SdhE is a small protein from Pseudomonadota that helps attach the FAD cofactor to succinate dehydrogenase. The site of interest spans helices and loops, with a basic stretch and an acidic patch flanked by tryptophans.

Target sequence: MNDDVEIRKLKWRCRRGMRELDQLLERWLDTSWRQSGTADRATFLRLLDSEDDRLWKWFLGHEDAPDAELQSLIERIRTR

Starting nanobody (VHH): QVQLVESGGGLVRTGGSLRLSCAASGSILSRNNVKWYRQAPGLQREWIATISTSGSTLYASSVEGRFTGSRENEETVYLYLNNLEPEDTAVYYCEVDDYDTYTEYWGQGTQVTVSS

Structure prediction before any mutation:
């Protein structure tokens, strides 16, 4: 699958219904996905597999993610 | 073919209330987040609310505390508009991003007009 098609499909998965979250996810996908190694790409895919209600709480800062890899990625997404 | 239909708009006085509906047959509403937007004349369309598949809600700051979204059933979602002000005058749309078909579905909109 070429990266442009994959990125377009991933952008659909970034639509979680919270505007600030959706913008942060899309920005990371646009700026970081192509340069990311397999570990960071896998962590981003796990993040996108999470329920919307949990993602909302994590990005609002109301709840920490269940593991350090997700939490570290969330913190990087929120600050960049 | 999927069709989202908004209804419940109308003319109300400042301080009044309305209940908007978003309806669609099948499971399109129950399997996706339902978003509400509005567009006032000459302005860009504005996101105002999201109702998740579990019924959790988020609101834009401009409407938080006054508007309440809820799911009625698999085929109907409501948006309650309370304490309406003239700046709430707009066409209100419901929208779904359907991951199964990679398609945005929009309703035709329902007009809300708030008089002073």
């Amino acid at each position: 699958m070429n990266d442009d098609v994959e990125i377009r499909k991933l952008k659909w998965r970034c639509r979680r219904g919270m505007r600030e979250l959706d913008q942060l996810l899309e920005r990371w996908l646009d700026t970081s996905w192509r340069q990311s190694g397999t570990a960071d790409r896998a962590t981003f895919l796990r993040l996108l597999d999470s329920e919307d209600d949990r993602l909302w709480k994590w990005f609002l800062g109301h709840e920490d993610a269940p593991d350090a890899e997700l939490q570290s990625l969330i913190e990087r997404i929120r600050t960049r | 073919q999927v069709q989202l239909v908004e209804s419940g708009g109308g003319l109300v006085r400042t301080g009044g209330s309305l209940r908007l509906s978003c309806a669609a047959s099948g499971s399109i509403l129950s399997r996706n987040n339902v978003k509400w937007y509005r567009q006032a004349p000459g302005l860009q369309r504005e996101w105002i609310a999201t109702i998740s598949t579990s019924g959790s809600t988020l609101y834009a700051s401009s409407v938080e505390g006054r508007f309440t979204g809820s799911r009625e059933n698999e085929e109907t979602v409501y948006l309650y508009l309370n304490n309406l002000e003239p700046e709430d005058t707009a066409v209100y749309y419901c929208e779904v991003d359907d991951y199964d078909t990679y398609t945005e579905y929009w309703g035709q909109g329902t007009q809300v007009t708030v008089s002073s």

Residues are numbered sequentially along each chain, not by an antibody scheme. At the start, the binder's CDR3 loop meets the target's K9, W12 and R15, CDR2 covers its G17, M18, D53 and W56, and CDR1 reaches its R16 and D52.

All structures and effects of sequence changes here are computed predictions, not measurements. Each step changes the working design, meaning the best binder so far.

## Step 1: S56L + D98L

The binder's S56 hydrogen-bonds to the target's D53, while D98 only grazes target W12. With S56L + D98L in place, the binder is predicted to fall far short of the working design. No reliable pose emerges, and both changes are dropped. Leucine cannot replace the serine's hydrogen bond, though either change could be responsible.

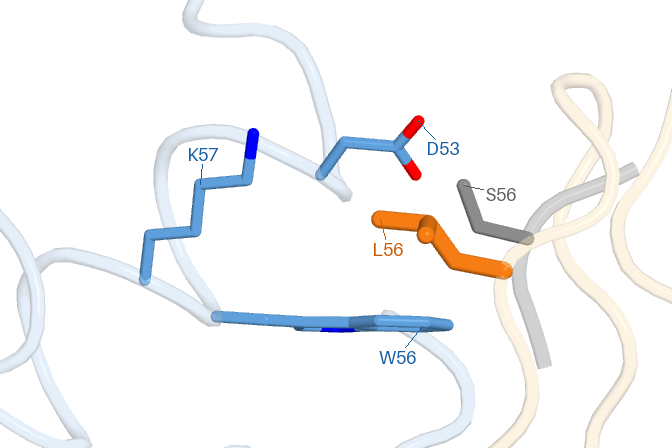
S56L beside target D53, W56 and K57, with the old side chain gray, the new one orange and target residues blue. These views use one predicted model apiece and draw its polar contacts as dashes; the description keeps to bonds found in a majority of the models.

## Step 2: S56R + D97F

Here the binder's S56, partner of target D53, changes along with D97, which rests against target W12 and forms a salt bridge with R15. Assessed in the model, S56R + D97F performs far below the working design. The binder cannot be placed with confidence, possibly because phenylalanine offers the target's R15 no countercharge.

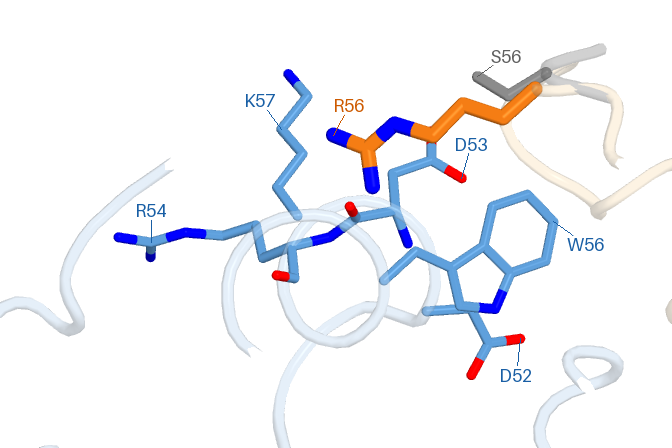
S56R laid onto the earlier pose, near target D52, D53, R54, W56 and K57.

## Step 3: S54K

S54, in CDR2, also hydrogen-bonds to the target's D53. With S54K introduced, predicted affinity rises, and the change joins the working design. The lysine trades that hydrogen bond for a salt bridge with target E51, and the binder's Y99 settles against target W12. A long, positive side chain probably suits this acidic edge.

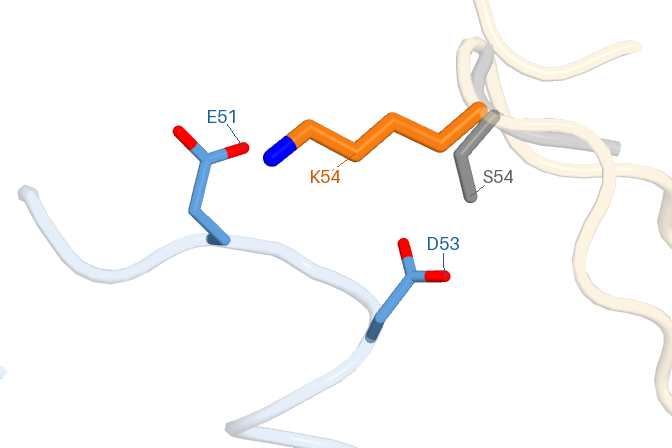
S54K with target E51 and D53.

## Step 4: Y102L + T103S

In CDR3, Y102 lies against the target's W12, which T103 only brushes. Upon Y102L + T103S, the complex is predicted to form far less readily. There is no dependable pose to inspect, but leucine may be a poor substitute for a flat ring beside tryptophan.

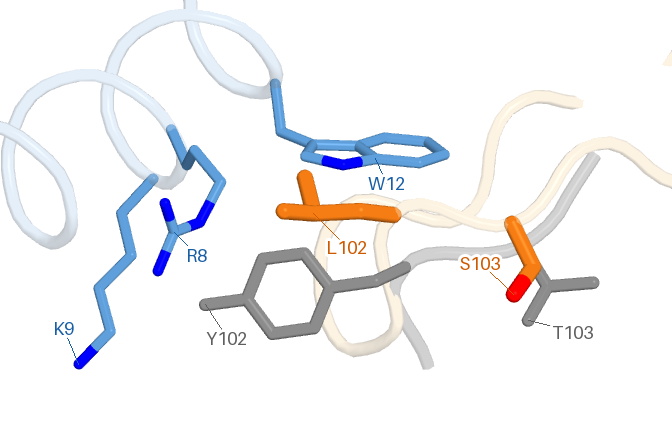
Y102L + T103S laid onto the earlier pose, near target R8, K9 and W12.

## Step 5: D97G

The binder's D97 sits against the target's R15 and pairs with its charge. The D97G variant's predicted affinity appears far lower than the working design's, and its position on the target is uncertain. This lone change shows that D97 matters, probably through its salt bridge, although glycine may also loosen the loop.

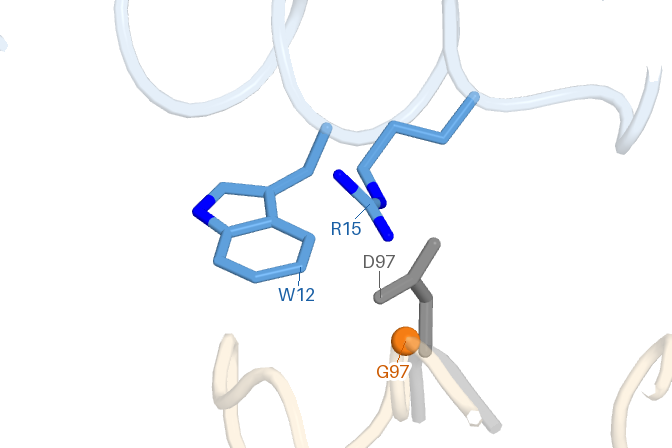
D97G with target W12 and R15.

## Step 6: N33G + L58P

N33, in CDR1, hydrogen-bonds to the target's D52 and R16 backbone, while L58, in CDR2, nestles against target M18 and W56. With N33G + L58P in place, the modelled binder underperforms by a wide margin. No convincing pose remains. Glycine removes a polar side chain and proline can distort a strand, so either could hurt.

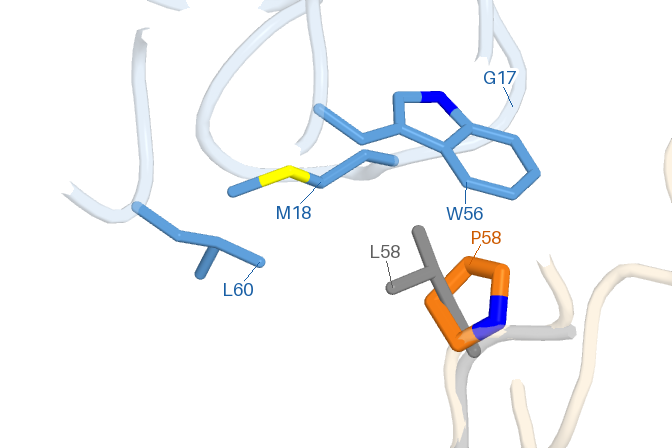
L58P laid onto the earlier pose, near target G17, M18, W56 and L60.

## Step 7: K54R + D97E

The binder's K54 and D97 form salt bridges with the target's E51 and R15, respectively, and both changes preserve charge. On assessment, K54R + D97E is predicted to do far worse than the working design. The pose is unresolved, suggesting that shape or reach matters alongside charge at one or both positions.

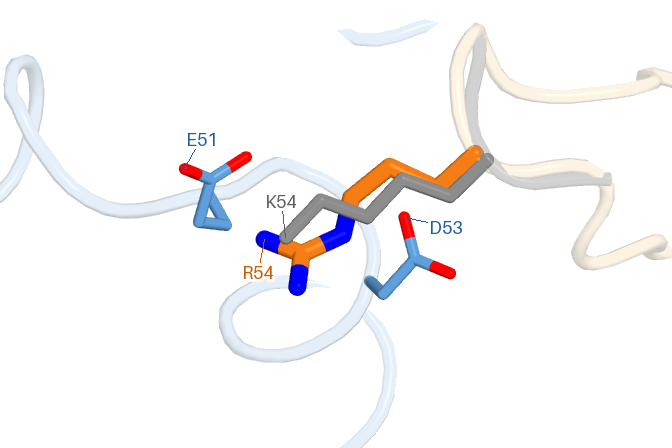
K54R laid onto the earlier pose, near target E51 and D53.

## Step 8: N33R + Y102M

The binder's N33 links the target's R16 backbone and D52, and Y102 leans on target W12. With N33R + Y102M introduced, computed affinity falls sharply, leaving no trustworthy pose. Arginine may be too bulky for position 33, and methionine lacks the tyrosine's ring.

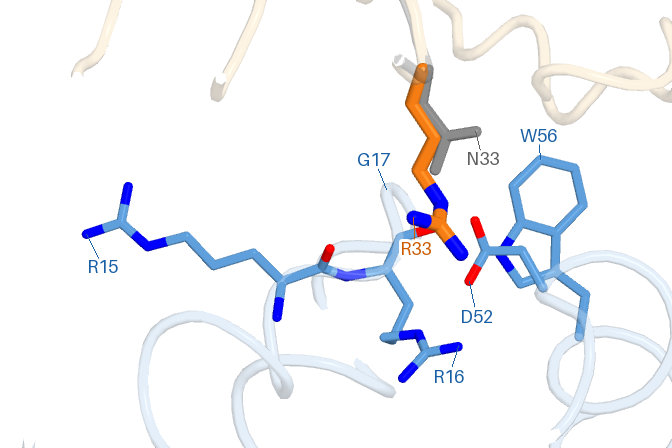
N33R laid onto the earlier pose, near target R15, R16, G17, D52 and W56.

## Step 9: I28V + D97L

I28, in CDR1, has no consistent contact with the target, whereas D97 pairs with target R15. Upon I28V + D97L, the complex is expected to form much less readily. The binder finds no settled placement. Given step 5, losing the aspartate is the likelier cause, since leucine has a similar shape but no charge.

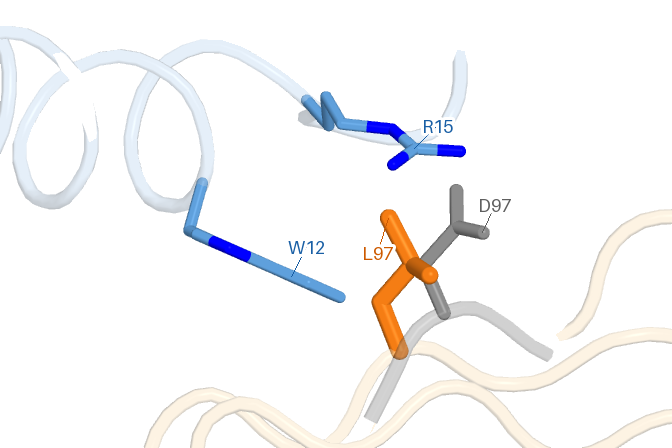
D97L with target W12 and R15.

## Step 10: D97E + Y102T

Both changes fall in CDR3, where D97 meets the target's R15 and Y102 its W12. The D97E + Y102T variant's modelled affinity seems far below the working design's, with no reliable pose. Glutamate again accompanies a large loss, perhaps because of its extra length, though removing the tyrosine could also explain this one.

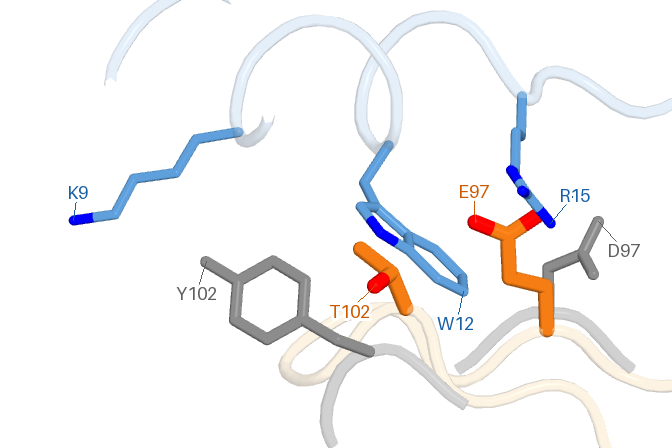
D97E + Y102T laid onto the earlier pose, near target K9, W12 and R15.

## Step 11: S52T + L58F

The binder's S52 and L58 both touch the target's W56, with S52 also hydrogen-bonding to target D53 and L58 contacting target M18. With S52T + L58F in place, the binder is predicted to trail far behind the working design. Its pose is uncertain. Both replacements add bulk, which this surface may have no room for.

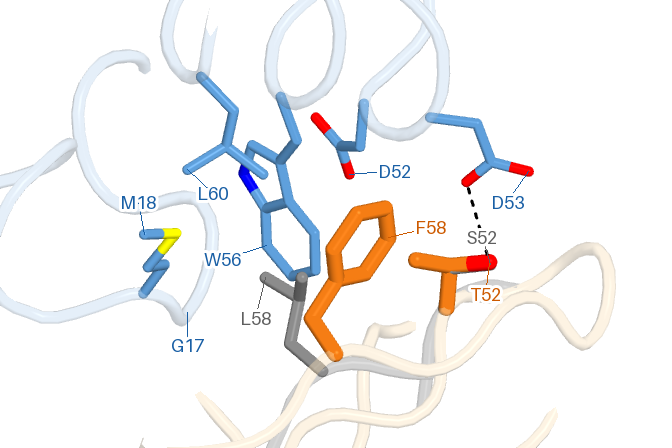
S52T + L58F with target G17, M18, D52, D53, W56 and L60.

## Step 12: T53R

T53, in CDR2, makes no lasting contact with the target. Assessed in the model, T53R performs about like the working design and is not kept. The arginine forms salt bridges with target E51 and D52, and the binder's D97 gains contact with target W12. These added contacts do not explain the flat result.

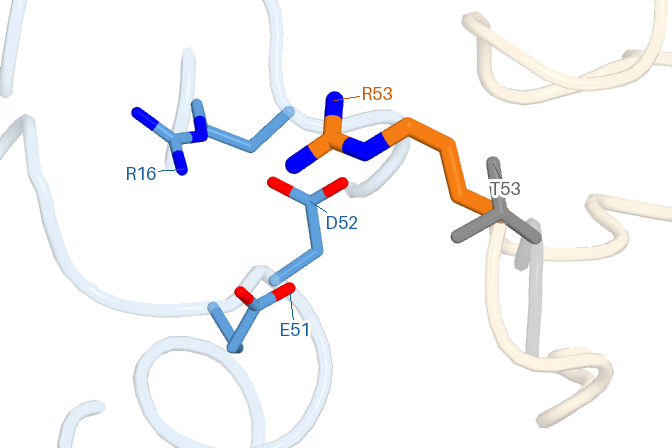
T53R with target R16, E51 and D52.

## Step 13: Y99R + E104S

In CDR3, Y99 lies against the target's W12 and R15 and hydrogen-bonds to the R15 backbone, while E104 forms a salt bridge with the same arginine. With Y99R + E104S introduced, predicted affinity rises, and both changes are carried forward.

The new R99 lies along target W12 and R13, despite the like charge of R16 nearby. S104 only skims target W12 and R15, and the binder's D97 gains contact with W12. Arginine's long side chain may fit this helix better, but neither change can be credited alone.

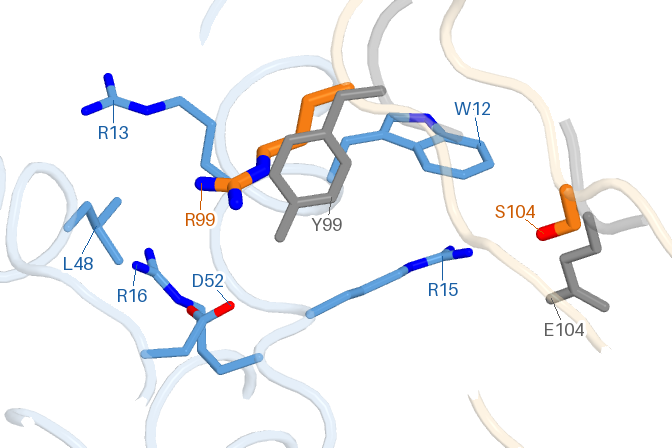
Y99R + E104S with target W12, R13, R15, R16, L48 and D52.

## Step 14: T57K + L58W

The binder's T57 grazes the target's W56, while L58 fits against both W56 and M18. Upon T57K + L58W, the modelled complex forms far less readily, and no clear pose emerges. As in step 11, a large ring at position 58 may crowd the surface, though the lysine could contribute.

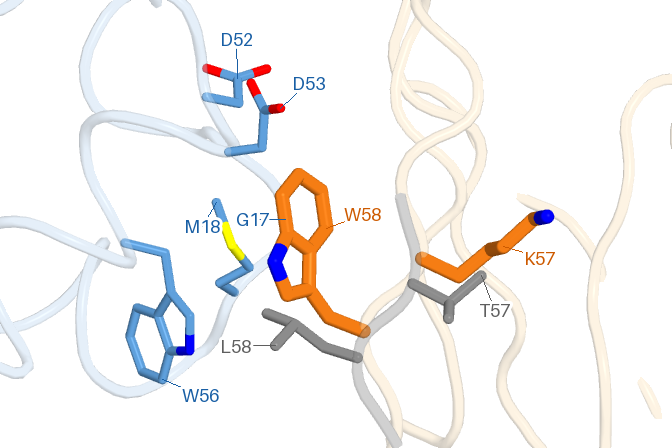
T57K + L58W with target G17, M18, D52, D53 and W56.

## Step 15: N33D + R99P

The binder's N33 hydrogen-bonds to the target's D52 and R16 backbone, and R99 rests on target W12 and R13. The N33D + R99P variant's predicted affinity looks much lower than the working design's. Without a dependable pose, the causes are tentative: aspartate may repel target D52, and proline may bend CDR3.

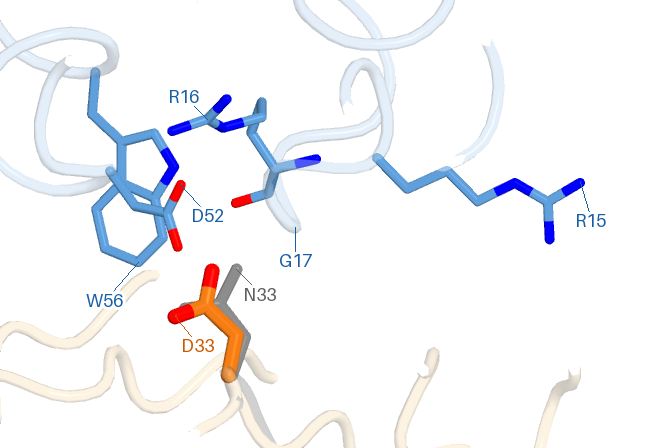
N33D laid onto the earlier pose, near target R15, R16, G17, D52 and W56.

## Step 16: N33T + T103S

The binder's N33, bonded to the target's D52 and R16 backbone, now changes with T103, which lightly touches target W12. With N33T + T103S in place, the binder is predicted to outperform the working design and replaces it.

T33 keeps only the bond to target D52, and S103 remains peripheral. Elsewhere, binder K35 meets target G17, binder S56 presses against target D53, and binder S104 hydrogen-bonds to target R15, while binder S52 loses its bond to D53. A compact, neutral threonine may let the interface settle differently, although its effect is not isolated.

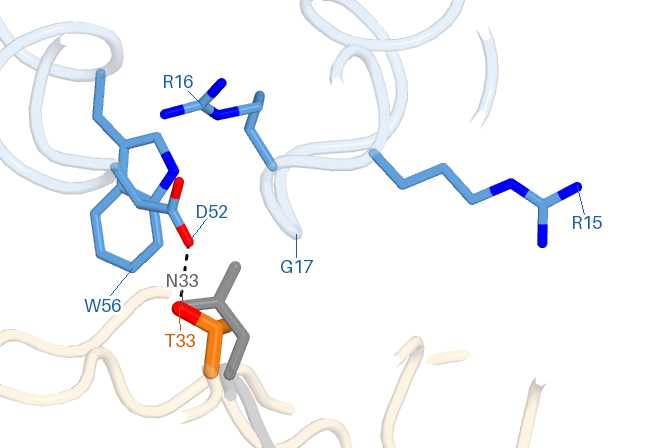
N33T with target R15, R16, G17, D52 and W56.

## Step 17: T53R + Y102L

The binder's T53 now brushes the target's E51, and Y102 lies against target K9 and W12. On assessment, T53R + Y102L is predicted to underperform the working design. R53 forms a salt bridge with E51 and L102 still touches K9 and W12, but binder K35 loses its contact with target G17, and S104 its bond to target R15. Since T53R alone was neutral earlier, the leucine is the likelier cause.

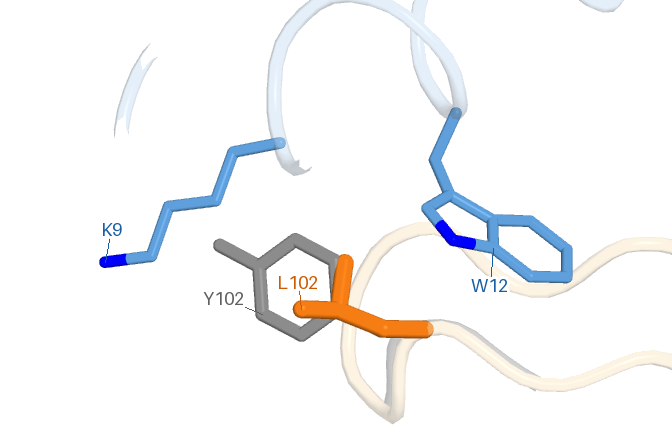
Y102L with target K9 and W12.

## Step 18: T57V + Y102L

The binder's T57 skims the target's W56, while Y102 covers target K9 and W12. With T57V + Y102L introduced, expected affinity drops steeply. V57 makes no consistent contact, L102 retains W12 but not K9, and binder S104 loses its bond to target R15. Leucine may support CDR3 less well than tyrosine, with valine possibly adding to the loss.

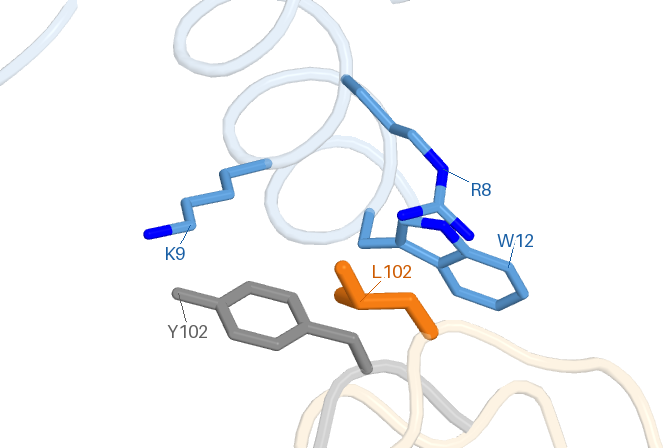
Y102L with target R8, K9 and W12.

## Step 19: S52T + Y102D

The binder's S52 sits against the target's D53 and W56, and Y102 against its K9 and W12. Upon S52T + Y102D, the complex is predicted to form far less readily, with no credible pose. Any attraction between aspartate and target K9 apparently fails to offset the lost ring, the added bulk at position 52, or both.

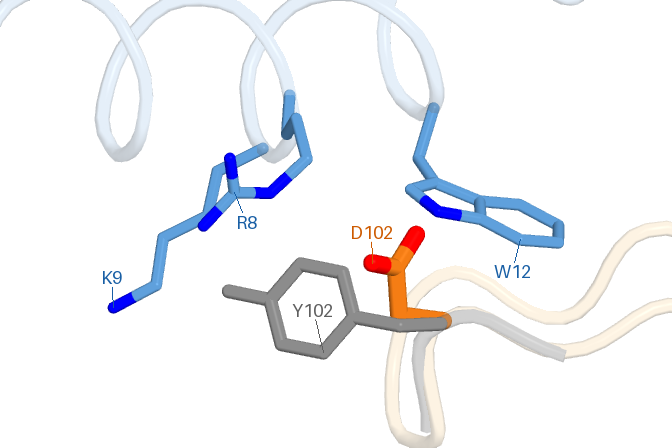
Y102D laid onto the earlier pose, near target R8, K9 and W12.

## What this target wants

The best design comes from step 16 and carries N33T + S54K + Y99R + T103S + E104S. It is predicted to be far better than the starting nanobody, with moderate confidence in its modelled interface.

Final sequence: QVQLVESGGGLVRTGGSLRLSCAASGSILSRNTVKWYRQAPGLQREWIATISTKGSTLYASSVEGRFTGSRENEETVYLYLNNLEPEDTAVYYCEVDDRDTYSSYWGQGTQVTVSS

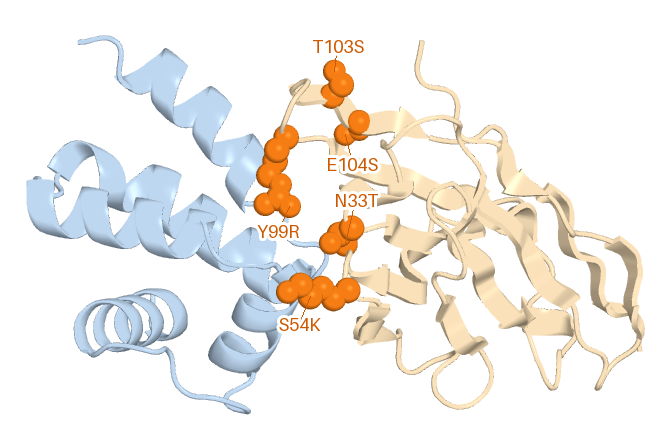
The whole final complex, with the target pale blue, the binder pale orange and side chains that differ from the start as orange spheres.

On the target's basic side, the predictions favor an aspartate at binder position 97 to pair with R15, and a tyrosine at 102 to cover K9 and W12. They also favor the binder's R99 and S104 together. In the final model, R99 lies on target W12 and R13 and forms a salt bridge with D52, while S104 hydrogen-bonds to target R15.

Toward the acidic patch, they favor small, neutral, polar side chains: T33 bonded to target D52, S52 and S56 against target D53 and W56, and T50 bonded to the target's G17 backbone. Leucine at 58 suits the target's M18 and W56. Lysine at 54 helps on its own, although its salt bridge with target E51 is not among the final contacts.

The predictions argue most directly against replacing the binder's D97. Paired changes also caution against removing the ring at 102, enlarging 52 or 56, putting rings at 58, or placing glycine or a charge at 33. Extra salt bridges, as T53R shows, do not guarantee a predicted gain.